Mutational analysis of a minibinder against a resolvase/invertase-type recombinase domain

The binder covered a target surface made of helices and adjoining loops, where exposed hydrophobic side chains lay among charged ones. The target was a resolvase/invertase-type recombinase catalytic domain-containing protein from a Deltaproteobacteria bacterium, and the binder was an 84-residue design with three helices. Every structure and effect reported here was computed rather than measured.

Target sequence: METKKLRVAIFSRLYSKDNLPIPRQKERLREEVWSRGYEIVAEFWEEDLPPDLPLEERRELKRFMTAVWNNALNIDGVFIIDFENLSLISRKEYLNLMIFFEQNDIMVITREGIYCPDEWMAGLSF

Starting binder sequence: MSAREEAEELLRELEEALEREKEKYVRVYRNSGGSEEGQEELRRIKTKGSVLFWLIHAVKSILRNLSPSSKERVRFIREIFELL

The predicted pose of the binder on its target:
């Protein structure tokens, strides 16, 4: 019996570099995600954006959230490069993003680990 | 206080807060009898616990990779914690 692959969207902020153009950065990320055995079902890229844009101007992030709310993606998780590289746009926006992932049962996958919303409940004694 | 000391203090506070949410979850689960009110309360506790869990891992990541910006990042996480 085949194990069903986890369905993952990639969301990442990328910045142009002299020795590593954005298309190459995207391909490296795709290869990393594939090497983990995930199926990539969508990609959301923020390219060369100012670091302090408010949420209403974050078109790709909004497109991702809208797609999830419309049940268009049916994803198990979102891959981001670095947990600590989540944009520090504002404390409320950061908190609301974390709540959004929890409410939609979306795990966050980084190079450091996999963060499932209800993992902390394992081992509770009822 | 050094960045490490600030991060370690925040981590202790977050872990204590998560332990309180775990205890609260079990108590409400045992006492609710499946009521609609109880299920809604469990949902709120789950959301808060999940945020605390992710904040704990954010602080642990800072501790693994201390840098000149670590104090600012710890204080950002503390401010999110204060919003909970």
């Amino acid at each position: 019996m085949e194990t069903k692959k986890l369905r993952v969207a990639i969301f990442s902020r990328l910045y142009s570099k002299d020795n590593l153009p954005i298309p190459r950065q995207k391909e490296r990320l795709r290869e990393e995600v594939w090497s983990r055995g995930y199926e990539i079902v969508a990609e959301f890229w923020e390219e060369d954006l100012p670091p302090d844009l408010p949420l209403e101007e974050r078109r790709e992030l909004k497109r991702f959230m809208t797609a999830v709310w419309n049940n268009a993606l049916n994803i198990d998780g979102v891959f981001i490069i670095d947990f600590e590289n989540l944009s520090l746009i504002s404390r409320k926006e950061y908190l609301n993003l974390m709540i959004f992932f929890e409410q939609n049962d979306i795990m966050v996958i980084t190079r450091e680990g996999i963060y499932c919303p209800d993992e902390w409940m394992a081992g509770l004694s009822f | 206080m050094s960045a490490r000391e600030e991060a370690e203090e925040l981590l202790r506070e977050l872990e204590e807060a998560l332990e309180r949410e775990k205890e609260k979850y079990v108590r409400v689960y045992r006492n609710s009898g499946g009521s609609e009110e109880g299920q809604e309360e469990l949902r709120r506790i789950k959301t808060k616990g999940s945020v605390l869990f992710w904040l704990i891992h954010a602080v642990k990541s800072i501790l693994r990779n201390l840098s000149p910006s670590s104090k600012e990042r710890v204080r950002f996480i503390r401010e999110i914690f204060e919003l909970l």

Helix 1 of the binder lay along target W120 to F126, helix 2 crossed target M98, E102 and P117, and helix 3 faced target R91 and Y94. Each candidate mutated the current lead, initially the starting design, and was compared with it.

The first candidate carried H57Q and I80S, and the predicted call was better binding. Binder Q57 kept the histidine's contact with target Y115 and also reached F83. The smaller S80 gave up target Y94 but stayed against R91 and L95. Elsewhere, binder N65 gained a hydrogen bond to target E112, and binder V51 lost target L95. Neither mutation could be credited alone, and both were carried forward in the current lead.

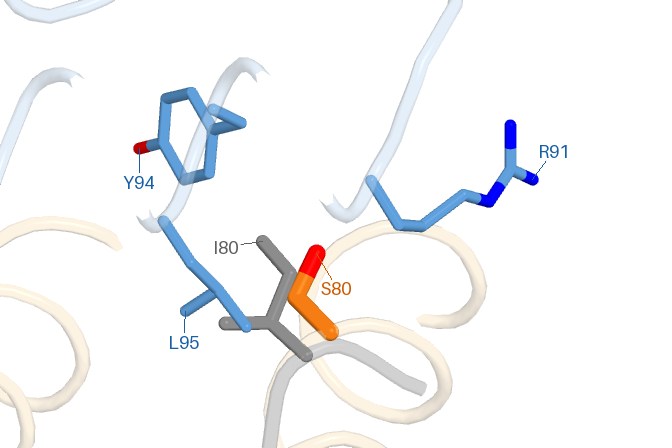
I80S near target R91, Y94 and L95, with the old side chain gray, the new one orange and target residues blue. The close-ups each come from a single predicted structure, whose polar contacts are dashed; the discussion ignores those that don't recur across predictions.

W54N with S80V rendered the binder far less potent in the prediction. Binder W54 had rested against target M98, F101, V108 and P117, whereas asparagine reached only M98. Binder V80 restored contact with target Y94. Placing a small polar amide in a hydrophobic patch was the likelier cause of the loss.

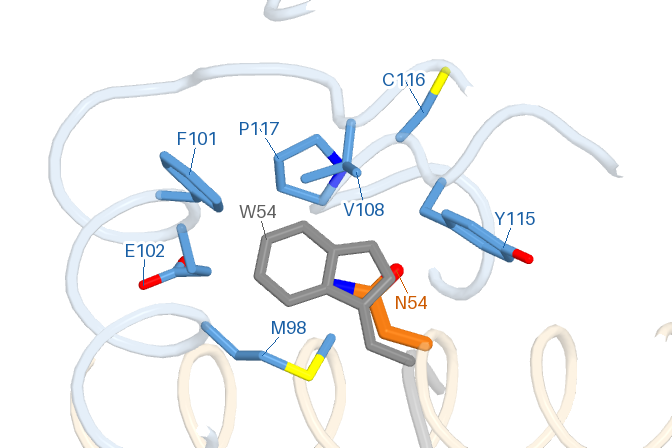
W54N with target M98, F101, V108 and P117.

S50A with S80V was judged neutral for predicted binding. Alanine could not make the hydrogen bonds from binder S50 to target W120 and the P117 backbone, while V80 again reached target Y94. Tolerance of V80 here pointed further to W54N as the earlier liability. The lead was kept, as after every tie.

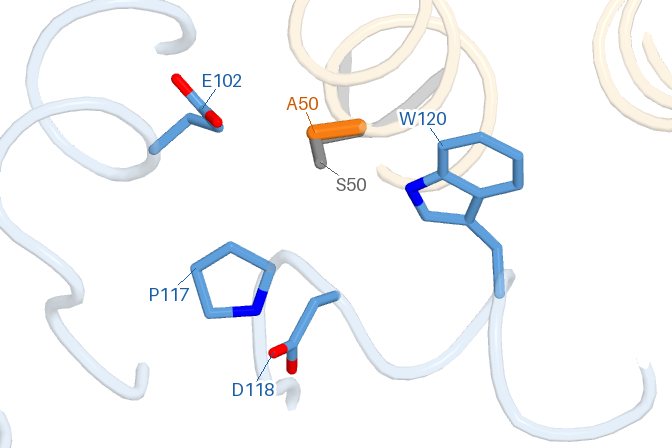
S50A with target E102, P117 and W120.

The W54N and Q57H variant was predicted to engage the target far less strongly than the current lead. Binder N54 again retained only target M98, and H57 lost target F83. A second large loss, with a different accompanying mutation, suggested that position 54 needed a hydrophobic side chain.

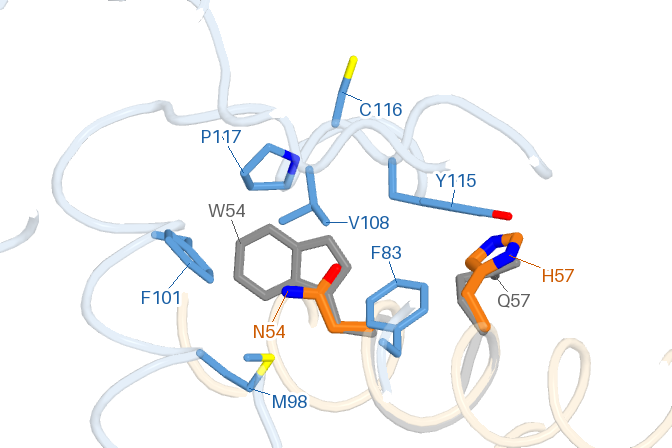
W54N and Q57H with target F83, M98, F101 and Y115.

As for V26S with R64K, modelled binding ended up about the same. Binder position 26 traded nonpolar contact with target L124 and F126 for a hydrogen bond to the S125 backbone. Binder K64 only grazed target E112, with which arginine had formed a salt bridge. That ion pair appeared dispensable, perhaps because exposed charges are well solvated anyway.

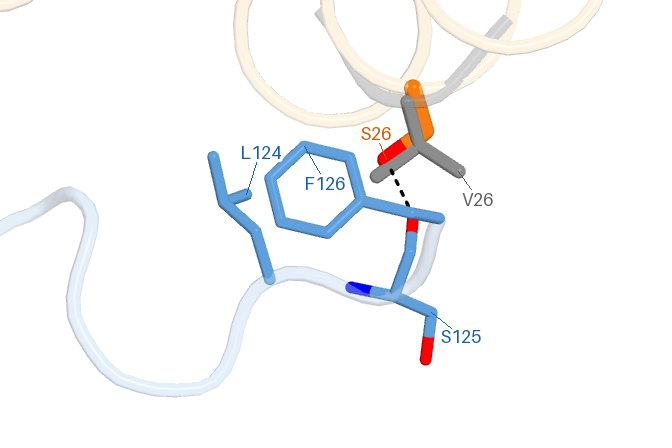
V26S with target L124, S125 and F126.

For W54L with S69R, the computed call was better binding. Binder L54 lost target V108 but held M98, F101 and P117, preserving most of the hydrophobic contact that asparagine had forfeited. Binder R69 formed a salt bridge with target D52, where serine had made no lasting contact. Binder V51 also gained target I99, and binder F53 gained target P117. The gain could have come from either mutation or both, and this candidate became the current lead.

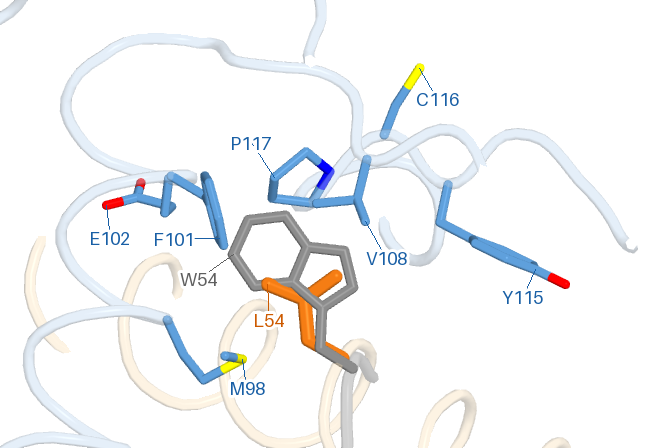
W54L with target M98, F101, V108 and P117.

S50A with R73Q left the binder's predicted potency essentially unchanged. Binder A50 again lost the serine's hydrogen bonds but stayed against target E102 and P117. Binder Q73 replaced a salt bridge to target E84 with a hydrogen bond. A small side chain seemed sufficient at position 50.

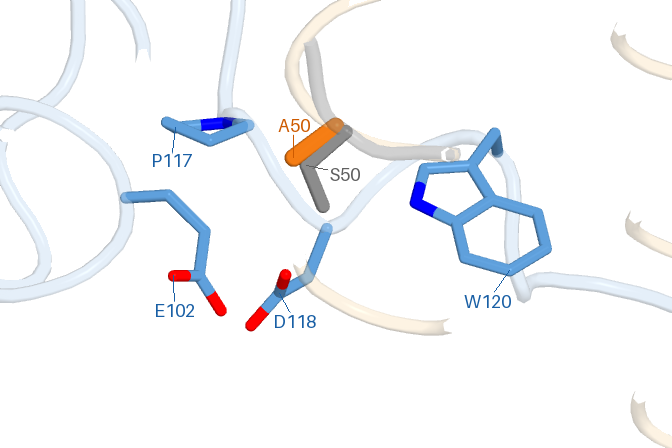
S50A with target E102, P117 and W120.

Y25F with G49A was rated neutral for modelled binding. Binder F25 kept target M121 and F126 and exchanged L124 for W120, suggesting that the tyrosine hydroxyl mattered little. The added methyl of binder A49 met target W120, which glycine had only brushed, without evident benefit.

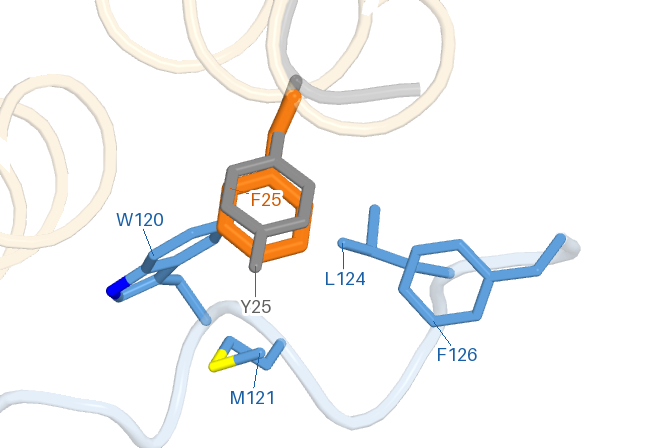
Y25F with target W120, M121, L124 and F126.

The R30K and R64Y variant was expected to engage the target about as strongly as the current lead. Binder K30 settled against target F126, which arginine had scarcely reached. Binder Y64 remained beside target E112 without a salt bridge, again implying that the charge was optional.

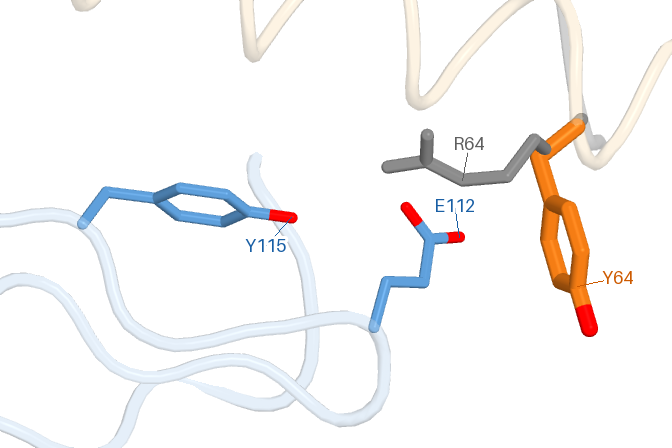
R64Y with target E112 and Y115.

With R64M and L83K, the binder ended up with similar predicted binding. Binder M64 likewise touched target E112 without pairing with it. Binder K83 lay against target R91 as leucine had, so a like charge seemed tolerable there, possibly because the flexible lysine could point its amine into solvent.

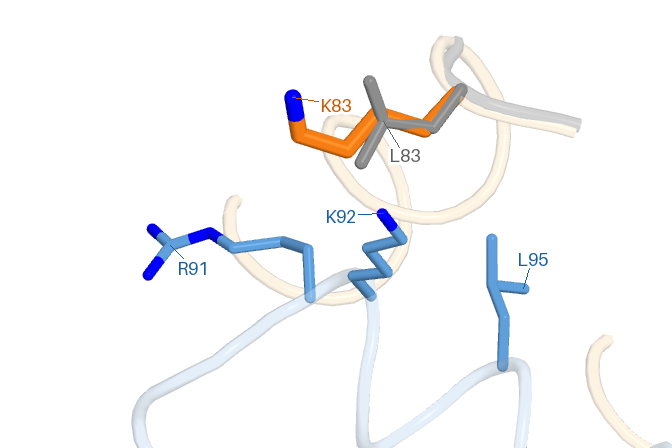
L83K with target R91, K92 and L95.

For L55N with S61K, the predicted call was much worse binding. Binder N55 stayed against target Y94 and added a hydrogen bond to it. Binder K61 exchanged the serine's hydrogen bond to target E112 for one to the target I81 backbone. Nearby, binder F53 lost target Y115, binder Q57 lost target F83, and binder R64 lost its salt bridge. Burying a polar group or disturbing the fit of helix 2 could have been responsible, but the mutations were not separated.

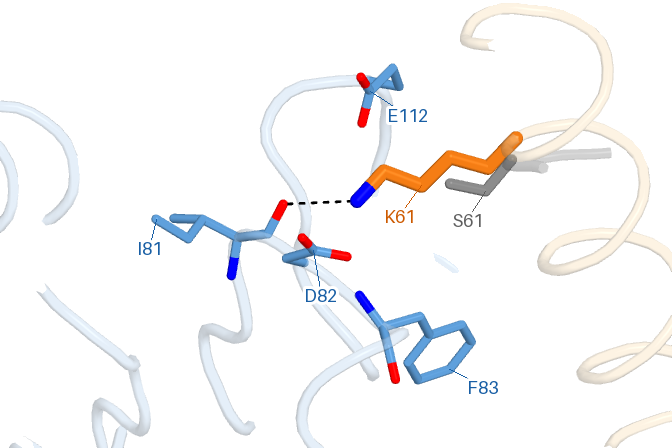
S61K with target I81, D82, F83 and E112.

R30I with L83Y made the binder neither more nor less potent in the prediction. Binder I30 had no persistent contact with the target, and binder Y83 left target R91 and only skimmed K92 and L95. Both positions appeared peripheral.

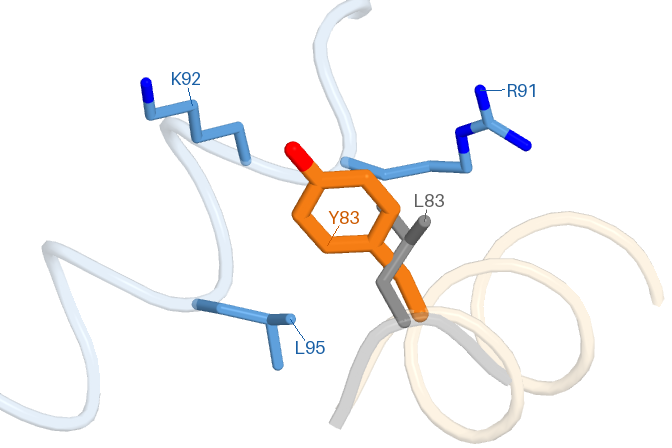
L83Y with target R91, K92 and L95.

I45W with G49W was judged a heavy loss for predicted binding. Binder W45 lost the isoleucine's slight contact with target W120, while W49 pressed against target P117, W120 and M121. Binder L18, V26 and K46 lost target W120, L124 and M121, respectively. Since alanine had been tolerated at position 49, the large indole may have crowded its neighbors off the target, although W45 could also have contributed.

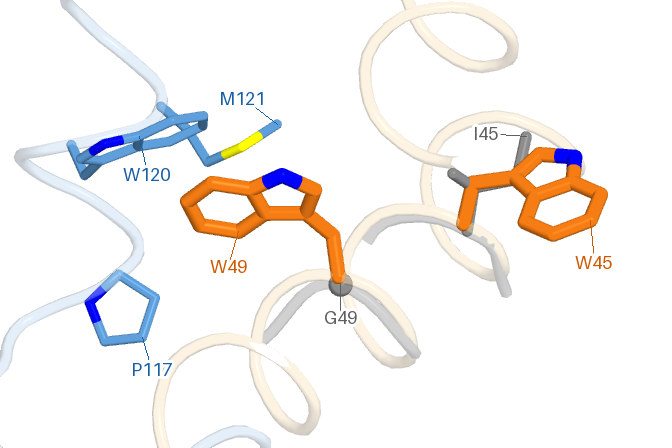
G49W and I45W with target P117, W120 and M121.

The S80E and L84M variant was predicted to engage the target less strongly than the current lead. Binder E80 added target Y94 to the serine's contacts but formed no salt bridge with target R91. Binder M84 sat more closely against target L95 than leucine had. An unpaired carboxylate beside target Y94 and L95 may have been costly, though this was not isolated.

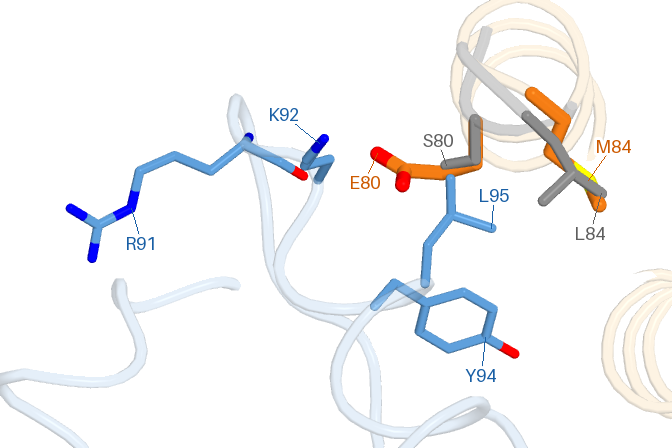
S80E and L84M with target R91, Y94 and L95.

As for V26W with S61Y, computed binding ended up much as before. Binder W26 added target S125 to the valine's contacts. Binder Y61 gave up the hydrogen bond to target E112, formed one with D82, and spread across F83, E84 and E112. Bulk was evidently tolerated at both sites, but the broader contact brought no gain.

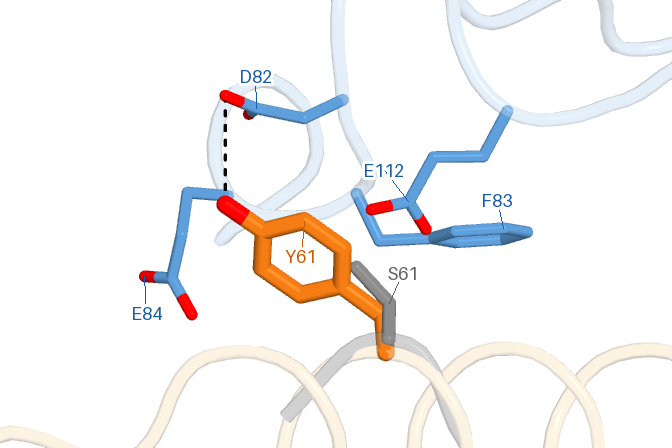
S61Y with target D82, F83, E84 and E112.

For Y29N with L55F, the modelled call was no difference. Binder N29 still touched target F126, as tyrosine had. Binder F55 kept target Y94 and added M98, consistent with this site suiting nonpolar side chains of more than one size.

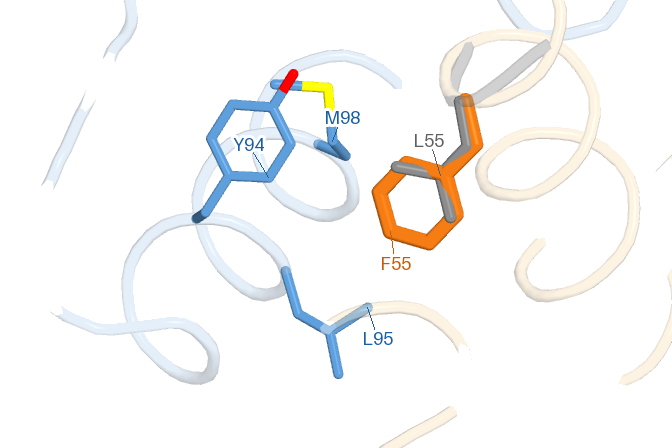
L55F with target Y94, L95 and M98.

F53L with S61F left predicted potency about where it had been. Binder L53 lost target Y115 but retained P117, E119 and W120. Binder F61 lay against target D82, E84 and E112 with no hydrogen bond, so neither size nor loss of the serine's bond readily explained the earlier S61K result.

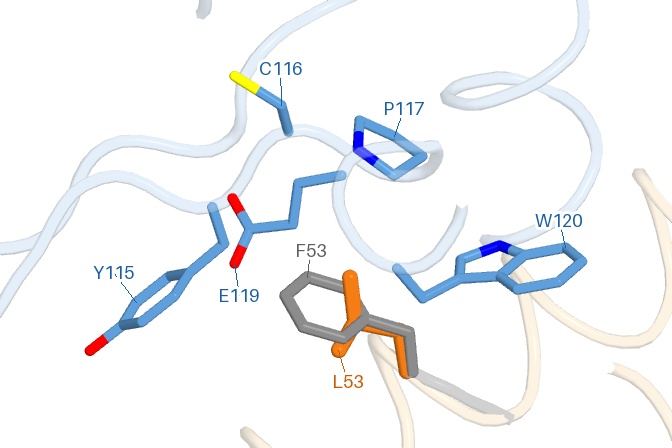
F53L with target Y115, P117, E119 and W120.

Y25M with Q57W was rated a loss for predicted binding. Binder M25 exchanged target L124 for W120, as phenylalanine had, and binder W57 touched target F83 and Y115, as glutamine had. Binder F53 shifted from target Y115 to C116, and binder V26 lost target L124. These modest changes did not clearly explain the decline.

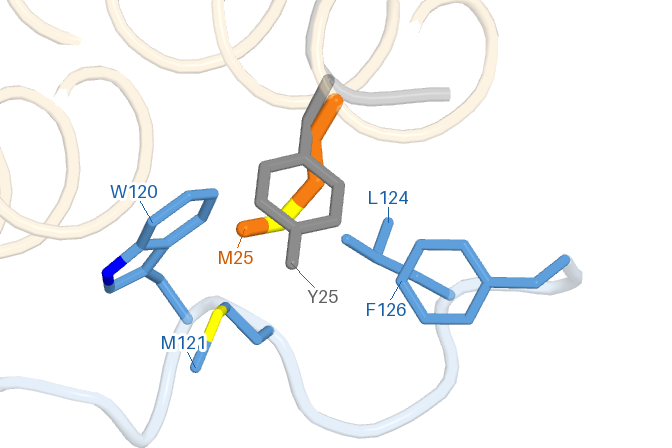
Y25M with target W120, M121, L124 and F126.

The best design overall carried W54L, H57Q, S69R and I80S. It was predicted to bind far better than the starting design, and its interface was modelled with confidence.

Final binder sequence: MSAREEAEELLRELEEALEREKEKYVRVYRNSGGSEEGQEELRRIKTKGSVLFLLIQAVKSILRNLSPRSKERVRFIRESFELL

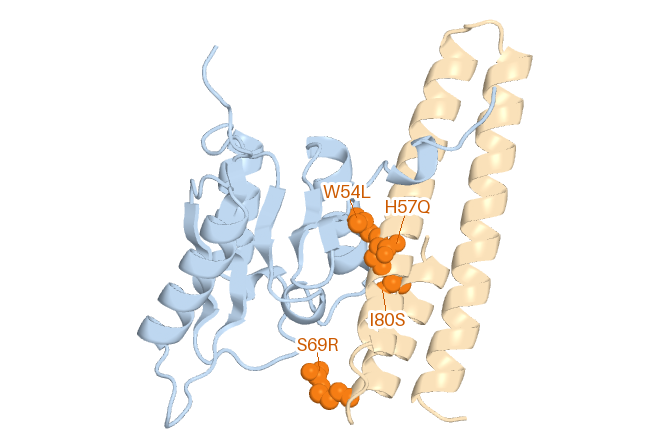
The final complex, with the target pale blue, the binder pale orange and side chains that differ from the start shown as orange spheres.

The predictions favored a hydrophobic center on binder helix 2, with leucine or tryptophan at position 54 against target M98, F101 and P117. Leucine or phenylalanine suited binder positions 53 and 55, and small residues suited 49 and 50 beside target W120. On helix 1, an aromatic residue at 25 served against target M121 and F126. The favored design also placed glutamine at 57 by target F83 and Y115, arginine at 69 opposite target D52, and serine at 80 by target R91 and L95, although each arrived with a second mutation. Binder positions 26, 30, 64 and 83 accepted varied side chains.

The clearest change to avoid was asparagine at binder position 54. The predictions also disfavored four pairs whose members were not separated: I45W with G49W, L55N with S61K, S80E with L84M, and Y25M with Q57W. Overall, they favored keeping the central patch covered by nonpolar side chains that fit, and added bulk brought no predicted gain.